The target is an ABM domain-containing protein from Glomerellales.

Target sequence: MGTDQIDLVAIITPKKGQTERFLSLFAACAAHAEKSEPGTLRYRIHRGKRDETSGAEELVVCETYENAAALQTHLAGAHVKAMVGEIEAGTLTENVKVIHVTPGAGYERARF

Starting nanobody, numbered sequentially rather than by an antibody scheme: QVQLVETGGGSVQAGDSLTLSCAASERLSWSYILGWYRQVPGKEREPVAALNGQGVVLNYADSVEGRFTISRDNAKNTMYLRMSSLKPEDTAVYYCAAKNMYSPSDEYAYWGQGTQVTVSS

Modelled complex:
Amino acid sequence: MGTDQIDLVAIITPKKGQTERFLSLFAACAAHAEKSEPGTLRYRIHRGKRDETSGAEELVVCETYENAAALQTHLAGAHVKAMVGEIEAGTLTENVKVIHVTPGAGYERARF
Amino acid sequence: QVQLVETGGGSVQAGDSLTLSCAASERLSWSYILGWYRQVPGKEREPVAALNGQGVVLNYADSVEGRFTISRDNAKNTMYLRMSSLKPEDTAVYYCAAKNMYSPSDEYAYWGQGTQVTVSS
Repeated sequence: MGTDQIDLVAIITPKKGQTERFLSLFAACAAHAEKSEPGTLRYRIHRGKRDETSGAEELVVCETYENAAALQTHLAGAHVKAMVGEIEAGTLTENVKVIHVTPGAGYERARF
Repeated sequence: QVQLVETGGGSVQAGDSLTLSCAASERLSWSYILGWYRQVPGKEREPVAALNGQGVVLNYADSVEGRFTISRDNAKNTMYLRMSSLKPEDTAVYYCAAKNMYSPSDEYAYWGQGTQVTVSS
């Protein structure tokens, strides 16, 4: 299980004025994944604070897929393709960086 | 499957410029990292430059920085390497390569056949 699992962190730099649109497109992807993609184990986005010097705003996405097939199912989804279409058109993002991650150190406390 | 084809190689004099092209057989999605590598006979293939699907440059080899420029034209499905101020040390077979950033492997999955660049002193 763990050796097949794919954990990703994506760092998104949206184009100026496009943060809310990216979040809206992401929310549609997340709603579909929660309902219909049992192999998408985590799919969350976090807003970074705007950097006062550069004005840049970054979004951080945490994604976990149970295996490569689950990742491919997610990427093939209509909502993901719509978001990718805008990325490819050059209208939505300045950059997308994907980092493959494995556990380093630390803890997560259970919630009540 | 993606097929990559390099063109634009040739023989030039030191100081000249040359632009290599890498055409892909199908549209590469934004998730592909594209790179140029080069190989001198008897040595291992070495990285030259890379950029992501949105055209952001990821790196240049120290030996080419300031002289080479990597770029892509997504409408033409083509990547370029503009090489300026060429030196005899730049003589090599140049390869283009592609990998998907969602792939867990660090290795490039697709490679072209290569194009020879020869720089005479």

All structures are computed, and each effect comes from comparing predicted interfaces, not from measurement.

The first variant combines the binder edits S29->H, Q54->Y and M101->I. S29 grazes target E88, Q54 hydrogen-bonds to target T93 and V96, and M101 rests on target V98. Predicted binding is greatly diminished relative to the starting design, which remains the baseline. The variant has no reliable pose, so contacts cannot explain the loss.

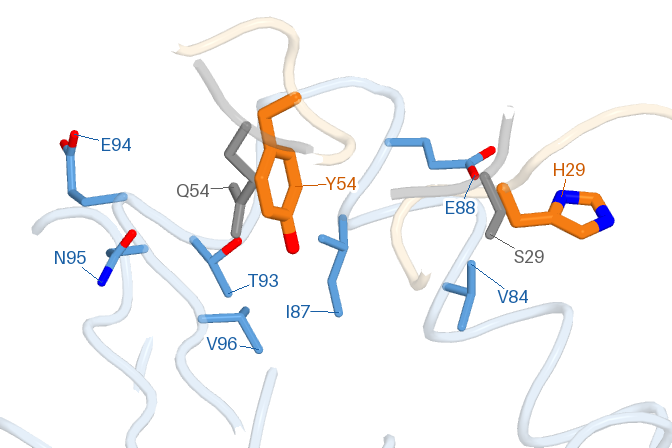
Q54->Y and S29->H near target E88 and T93 to V96, with old side chains gray, new ones orange and target residues blue. Each close-up shows one of several predicted models, with close polar atoms joined by dashes; the text counts only contacts that most of the models share.

W30->Y alters a CDR1 residue that packs against target V84, I87, E88 and V96. Predicted binding is higher, and this variant becomes the baseline. Y30 keeps those contacts and the backbone hydrogen bond to E88, while binder M101 gains target V96 and binder Y102 loses target L71. The smaller ring may fit this largely hydrophobic patch more comfortably.

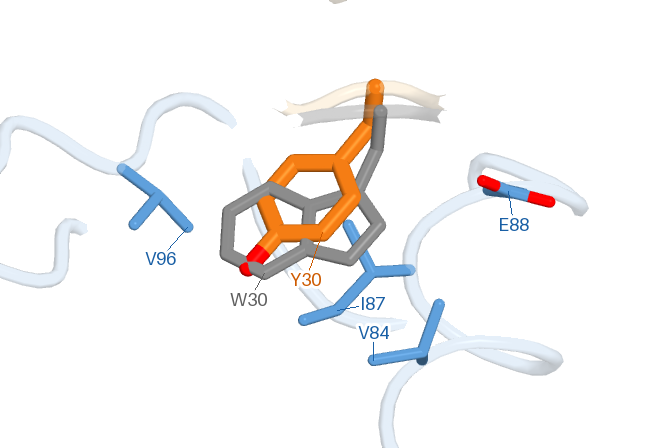
W30->Y beside target V84, I87, E88 and V96.

Q54->F, S103->F and Y108->D replace, respectively, the CDR2 hydrogen-bonding partner of target T93 and V96, a CDR3 serine bonded through its backbone to target H100, and a residue without steady contact. Modelled binding improves, and all three edits are carried forward. F54 lies across target I87 and T93 to V96, F103 covers target helix residues L71, Q72 and L75, and D108 remains out of contact. Added nonpolar packing plausibly outweighs the lost hydrogen bonds, though no edit is isolated.

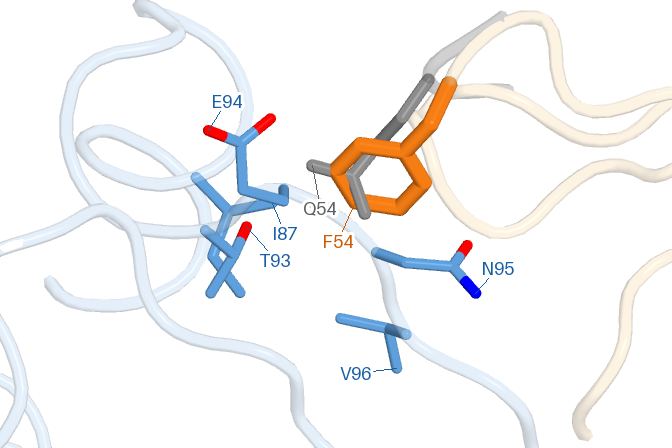
Q54->F beside target I87 and T93 to V96.

Next come S29->V, F54->Y and Y102->K. In the baseline, S29 hydrogen-bonds to target E88, F54 covers target I87 and T93 to V96, and Y102 sits against target L8, L71, L75 and V98. The variant is predicted to be a far worse binder and is dropped. It finds no dependable pose. A charge among Y102's hydrophobic partners is a likely cause, although the other edits may contribute.

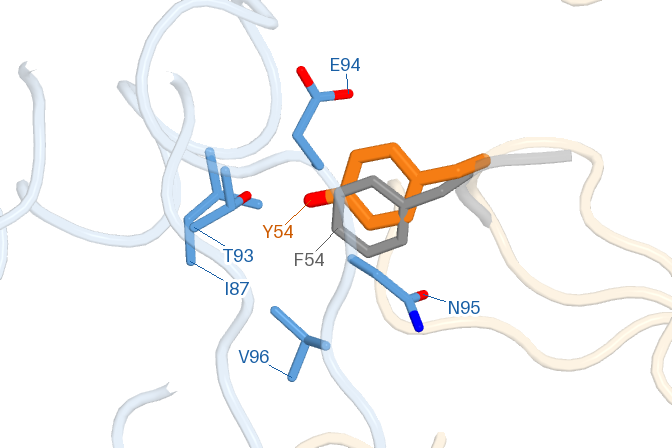
F54->Y laid onto the earlier pose, with target I87 and T93 to V96.

Here S29->I, F54->Y and V56->K are examined, changing the same two contacts at 29 and 54 and a valine that only brushes target N95. Predicted binding is enhanced, giving a new baseline. I29 packs against target E88, Y54 loses target I87 but adds a hydrogen bond to target T93, and K56 rests on N95. Tyrosine may suit this partly polar surface by offering both a ring and a hydroxyl. Its presence here suggests that it does not alone explain the earlier losses.

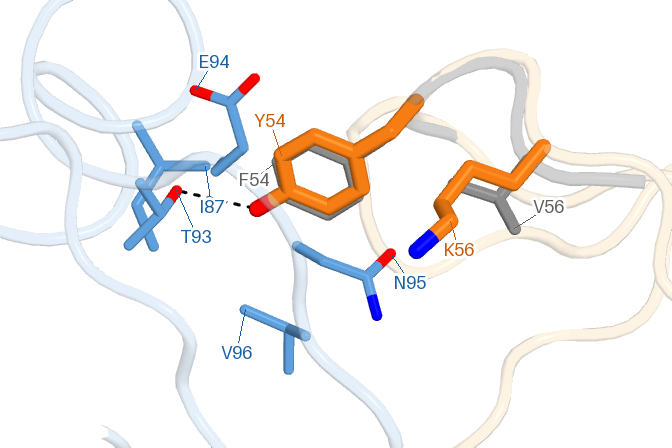
F54->Y and V56->K beside target I87 and T93 to V96.

Y30->F, N52->S and M101->T affect the ring on target V84, I87 and V96, a hydrogen bond to target N95, and CDR3 packing along target V96 to V98. Computed binding is much lower, so the baseline stands. F30 preserves the tyrosine's contacts, but S52 loses N95 and T101 retains only the backbone bond to target H100. The two shortened side chains are therefore the likelier causes.

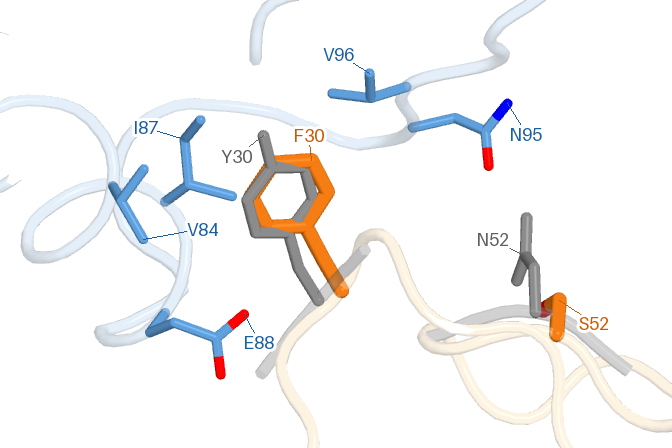
Y30->F and N52->S near target V84, I87, E88, N95 and V96.

I29->V, Y30->F and F103->N change the residues resting on target E88, the target V84 patch and the target L71 helix, respectively. Modelled binding deteriorates sharply, and the edits are discarded. No credible pose emerges. Small, polar asparagine would probably cover the helix leucines poorly, but its share of the loss is unknown.

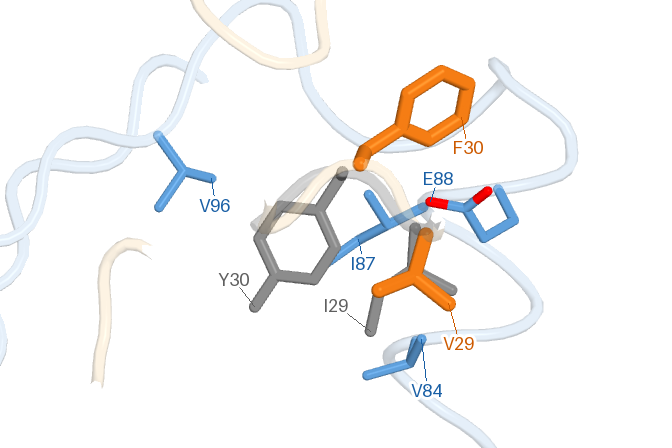
Y30->F and I29->V laid onto the earlier pose, with target V84, I87, E88 and V96.

R27->N, K56->T and F103->L replace a salt-bridge partner of target E88, the lysine on target N95 and the ring on target L71, Q72 and L75. This variant is expected to bind far less well than the baseline, which is kept. All three new residues make only glancing contact. Each is shorter than its predecessor, suggesting that reach matters and that hydrophobicity alone may not suffice at 103.

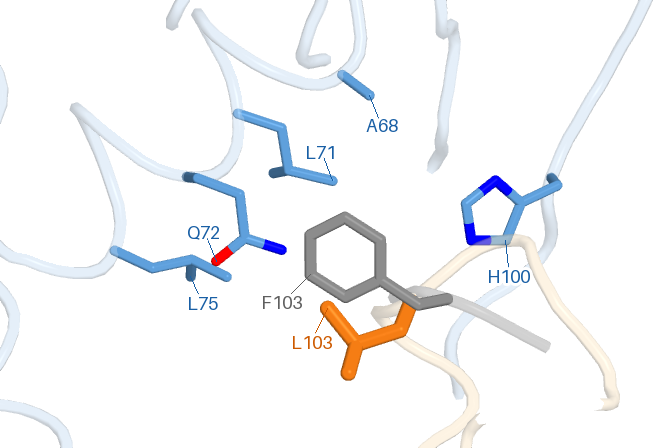
F103->L with target A68, L71, Q72, L75 and H100.

The next variant carries L28->F, I29->L and F103->W. L28 skims target E88, I29 packs against it, and F103 covers the target L71 helix. Predicted binding is greatly diminished, leaving the baseline unchanged. No pose is trustworthy, so crowding by the larger rings is only a conjecture.

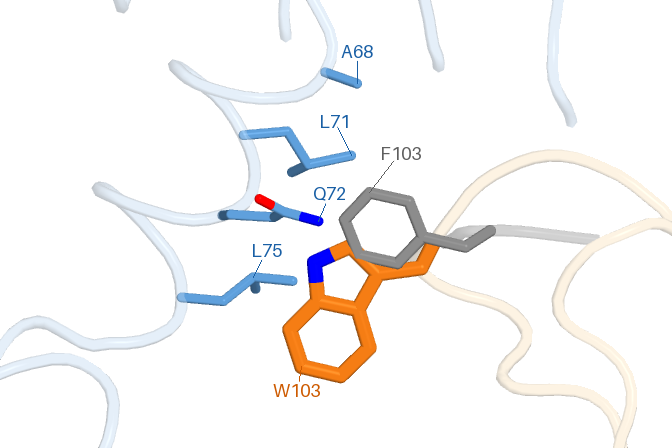
F103->W laid onto the earlier pose, with target A68, L71, Q72 and L75.

N52->R, Y54->T and Y102->W alter the hydrogen bond to target N95, the ring over target T93 to V96, and the ring among target L8, L71, L75 and V98. Computed binding is much lower, and the variant is set aside. The pose shifts: R52 bonds to the target V96 backbone, and W102 bonds to target E63 but leaves L75. T54 has no steady contact, and binder R27 loses its salt bridge. The new hydrogen bonds apparently cannot repay these losses.

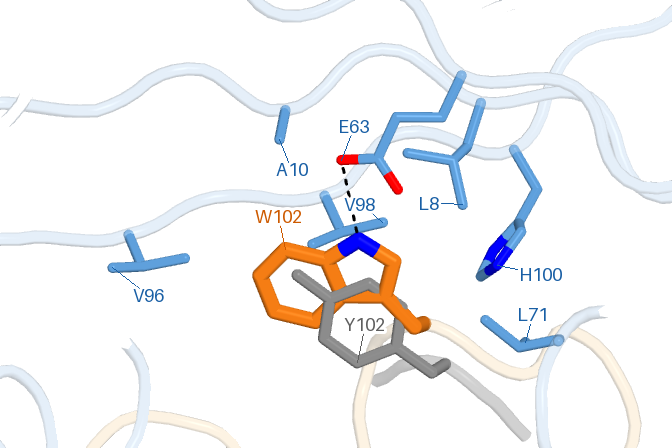
Y102->W with target L8, E63, L71, V96, V98 and H100.

Y30->D, Y54->Q and Y102->R replace three tyrosines, which rest on the target V84 patch, target T93 to V96 and the target leucine cluster, respectively. Modelled binding deteriorates severely, and none is retained. The variant lacks a convincing pose, plausibly because it removes three packing rings and brings charges to two hydrophobic sites.

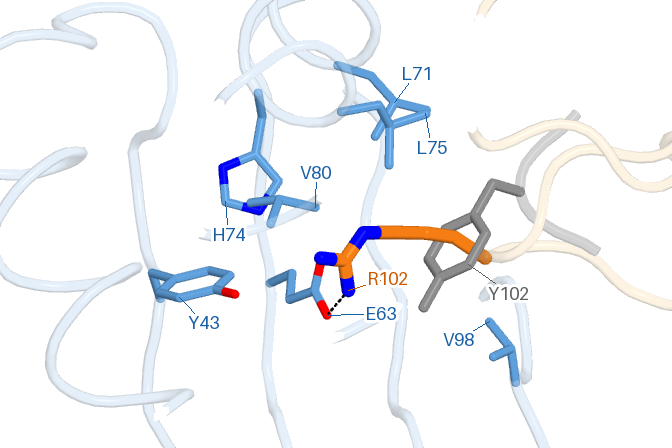
Y102->R with target Y43, E63, L71, H74, L75, V80 and V98.

Y102->D changes only the ring against target L8, L71, L75 and V98. The variant is predicted to be a far worse binder than the baseline, which stays. Its pose is unresolved, but the single edit shows that this position matters. Aspartate probably fails to fill the site and would be costly to bury, consistent with the lysine and arginine variants.

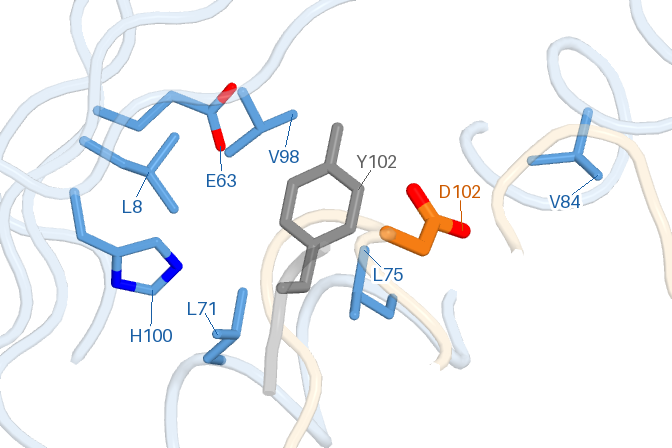
Y102->D laid onto the earlier pose, with target L8, L71, L75 and V98.

Here I29->S, Y30->W and Y54->Q are examined, restoring starting residues at the contacts with target E88, the V84 patch and T93 to V96. Predicted binding is greatly diminished, so the baseline holds. The three resume their original contacts, while binder R27 loses its salt bridge and binder M101 loses target K97. Q54 regains its hydrogen bonds, yet these seem not to compensate for reduced packing and the other changes.

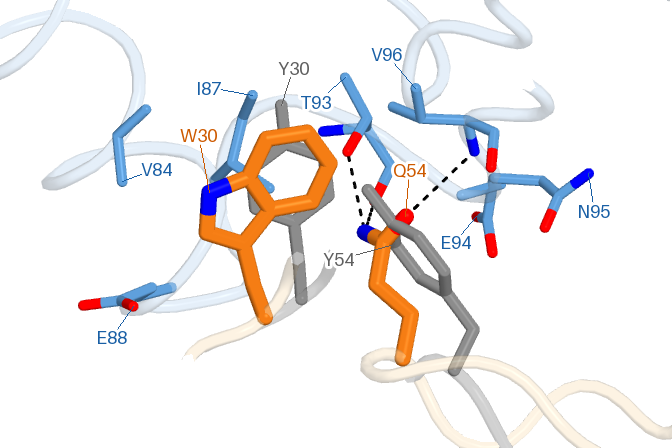
Y54->Q and Y30->W near target V84, I87, E88 and T93 to V96.

L28->S, I29->N and Y54->N put small polar residues in place of two side chains near target E88 and the ring over target T93 to V96. Computed binding is much lower, and the variant is dropped. Lost packing is a reasonable explanation, but there is no reliable pose to confirm it.

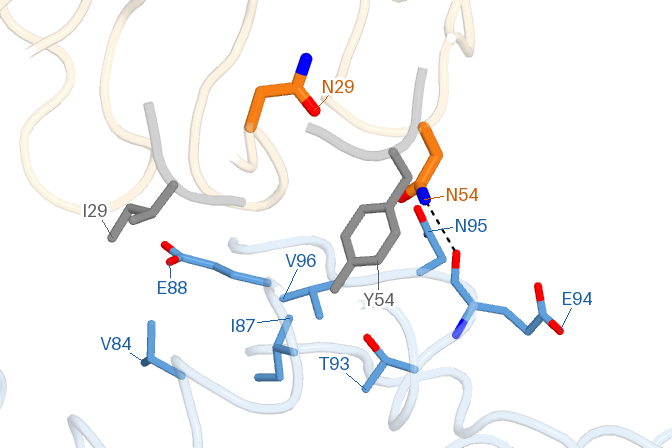
Y54->N and I29->N near target E88 and T93 to V96.

Y54->E alone replaces the tyrosine that covers target T93 to V96 and hydrogen-bonds to T93. Modelled binding deteriorates sharply, and Y54 stays. No dependable pose is found. Glutamate lacks the flat packing surface and may also be repelled by target E94.

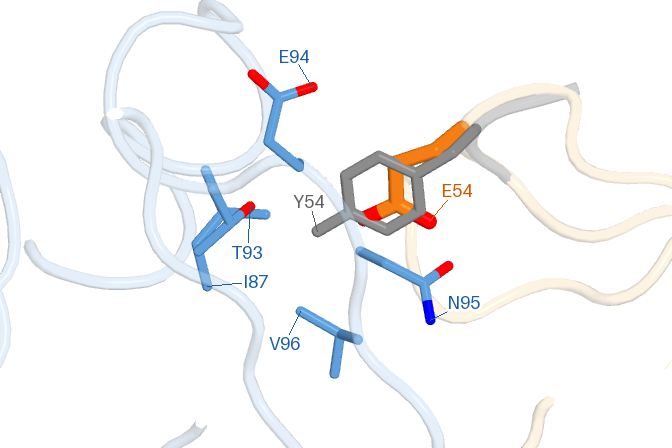
Y54->E beside target I87 and T93 to V96.

R27->K exchanges the residue that forms a salt bridge with target E88. The variant is predicted to bind about as well as the baseline, which keeps R27. K27 maintains the bridge, suggesting that either long, positive side chain serves.

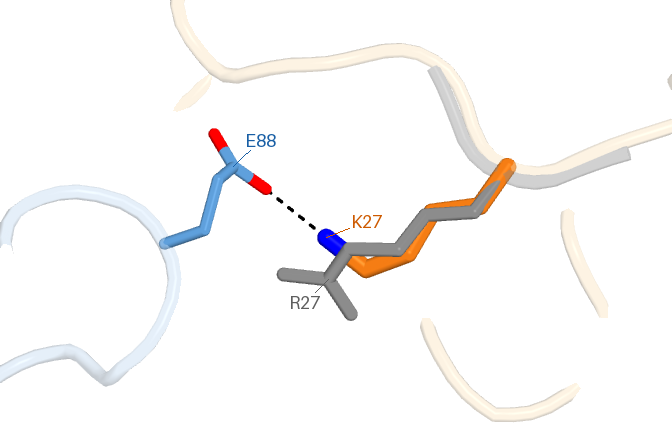
R27->K beside target E88.

Here K56->S is examined, shortening the lysine that rests on target N95. Predicted binding is diminished, and K56 is retained. S56 makes no steady contact. Length probably matters, since valine and threonine also scarcely reach N95 once position 54 is aromatic.

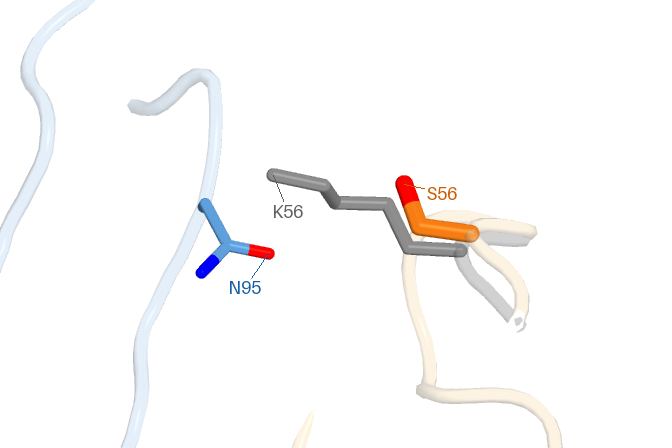
K56->S beside target N95.

The best design overall is the fifth variant, which differs from the start by S29->I, W30->Y, Q54->Y, V56->K, S103->F and Y108->D. Its interface is modelled with confidence, and its predicted binding is far better than that of the start.

Final sequence: QVQLVETGGGSVQAGDSLTLSCAASERLIYSYILGWYRQVPGKEREPVAALNGYGKVLNYADSVEGRFTISRDNAKNTMYLRMSSLKPEDTAVYYCAAKNMYFPSDEDAYWGQGTQVTVSS

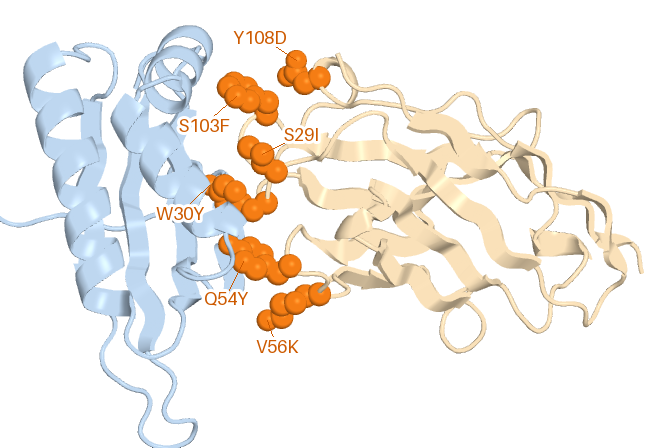
The final complex, with the target pale blue, the binder pale orange and the side chains that differ from the start as orange spheres.

The predictions favor a binder that lays aromatic rings across this target's helices and strands. Single edits support Y30 on target V84, I87 and V96, Y54 on target T93 to V96, and Y102 against target L8, L71, L75 and V98. They also support a long side chain at binder 56 to reach target N95, and allow arginine or lysine at 27 opposite target E88. Combined edits give weaker support to binder F103 on target L71, Q72 and L75, M101 along target V96 to V98, I29 on E88, and N52 bonded to N95. Acidic residues at binder 54 or 102 are clearly disfavored. Shortening the contact residues, placing other charges at hydrophobic sites and enlarging rings to tryptophan also accompany weaker predicted binding.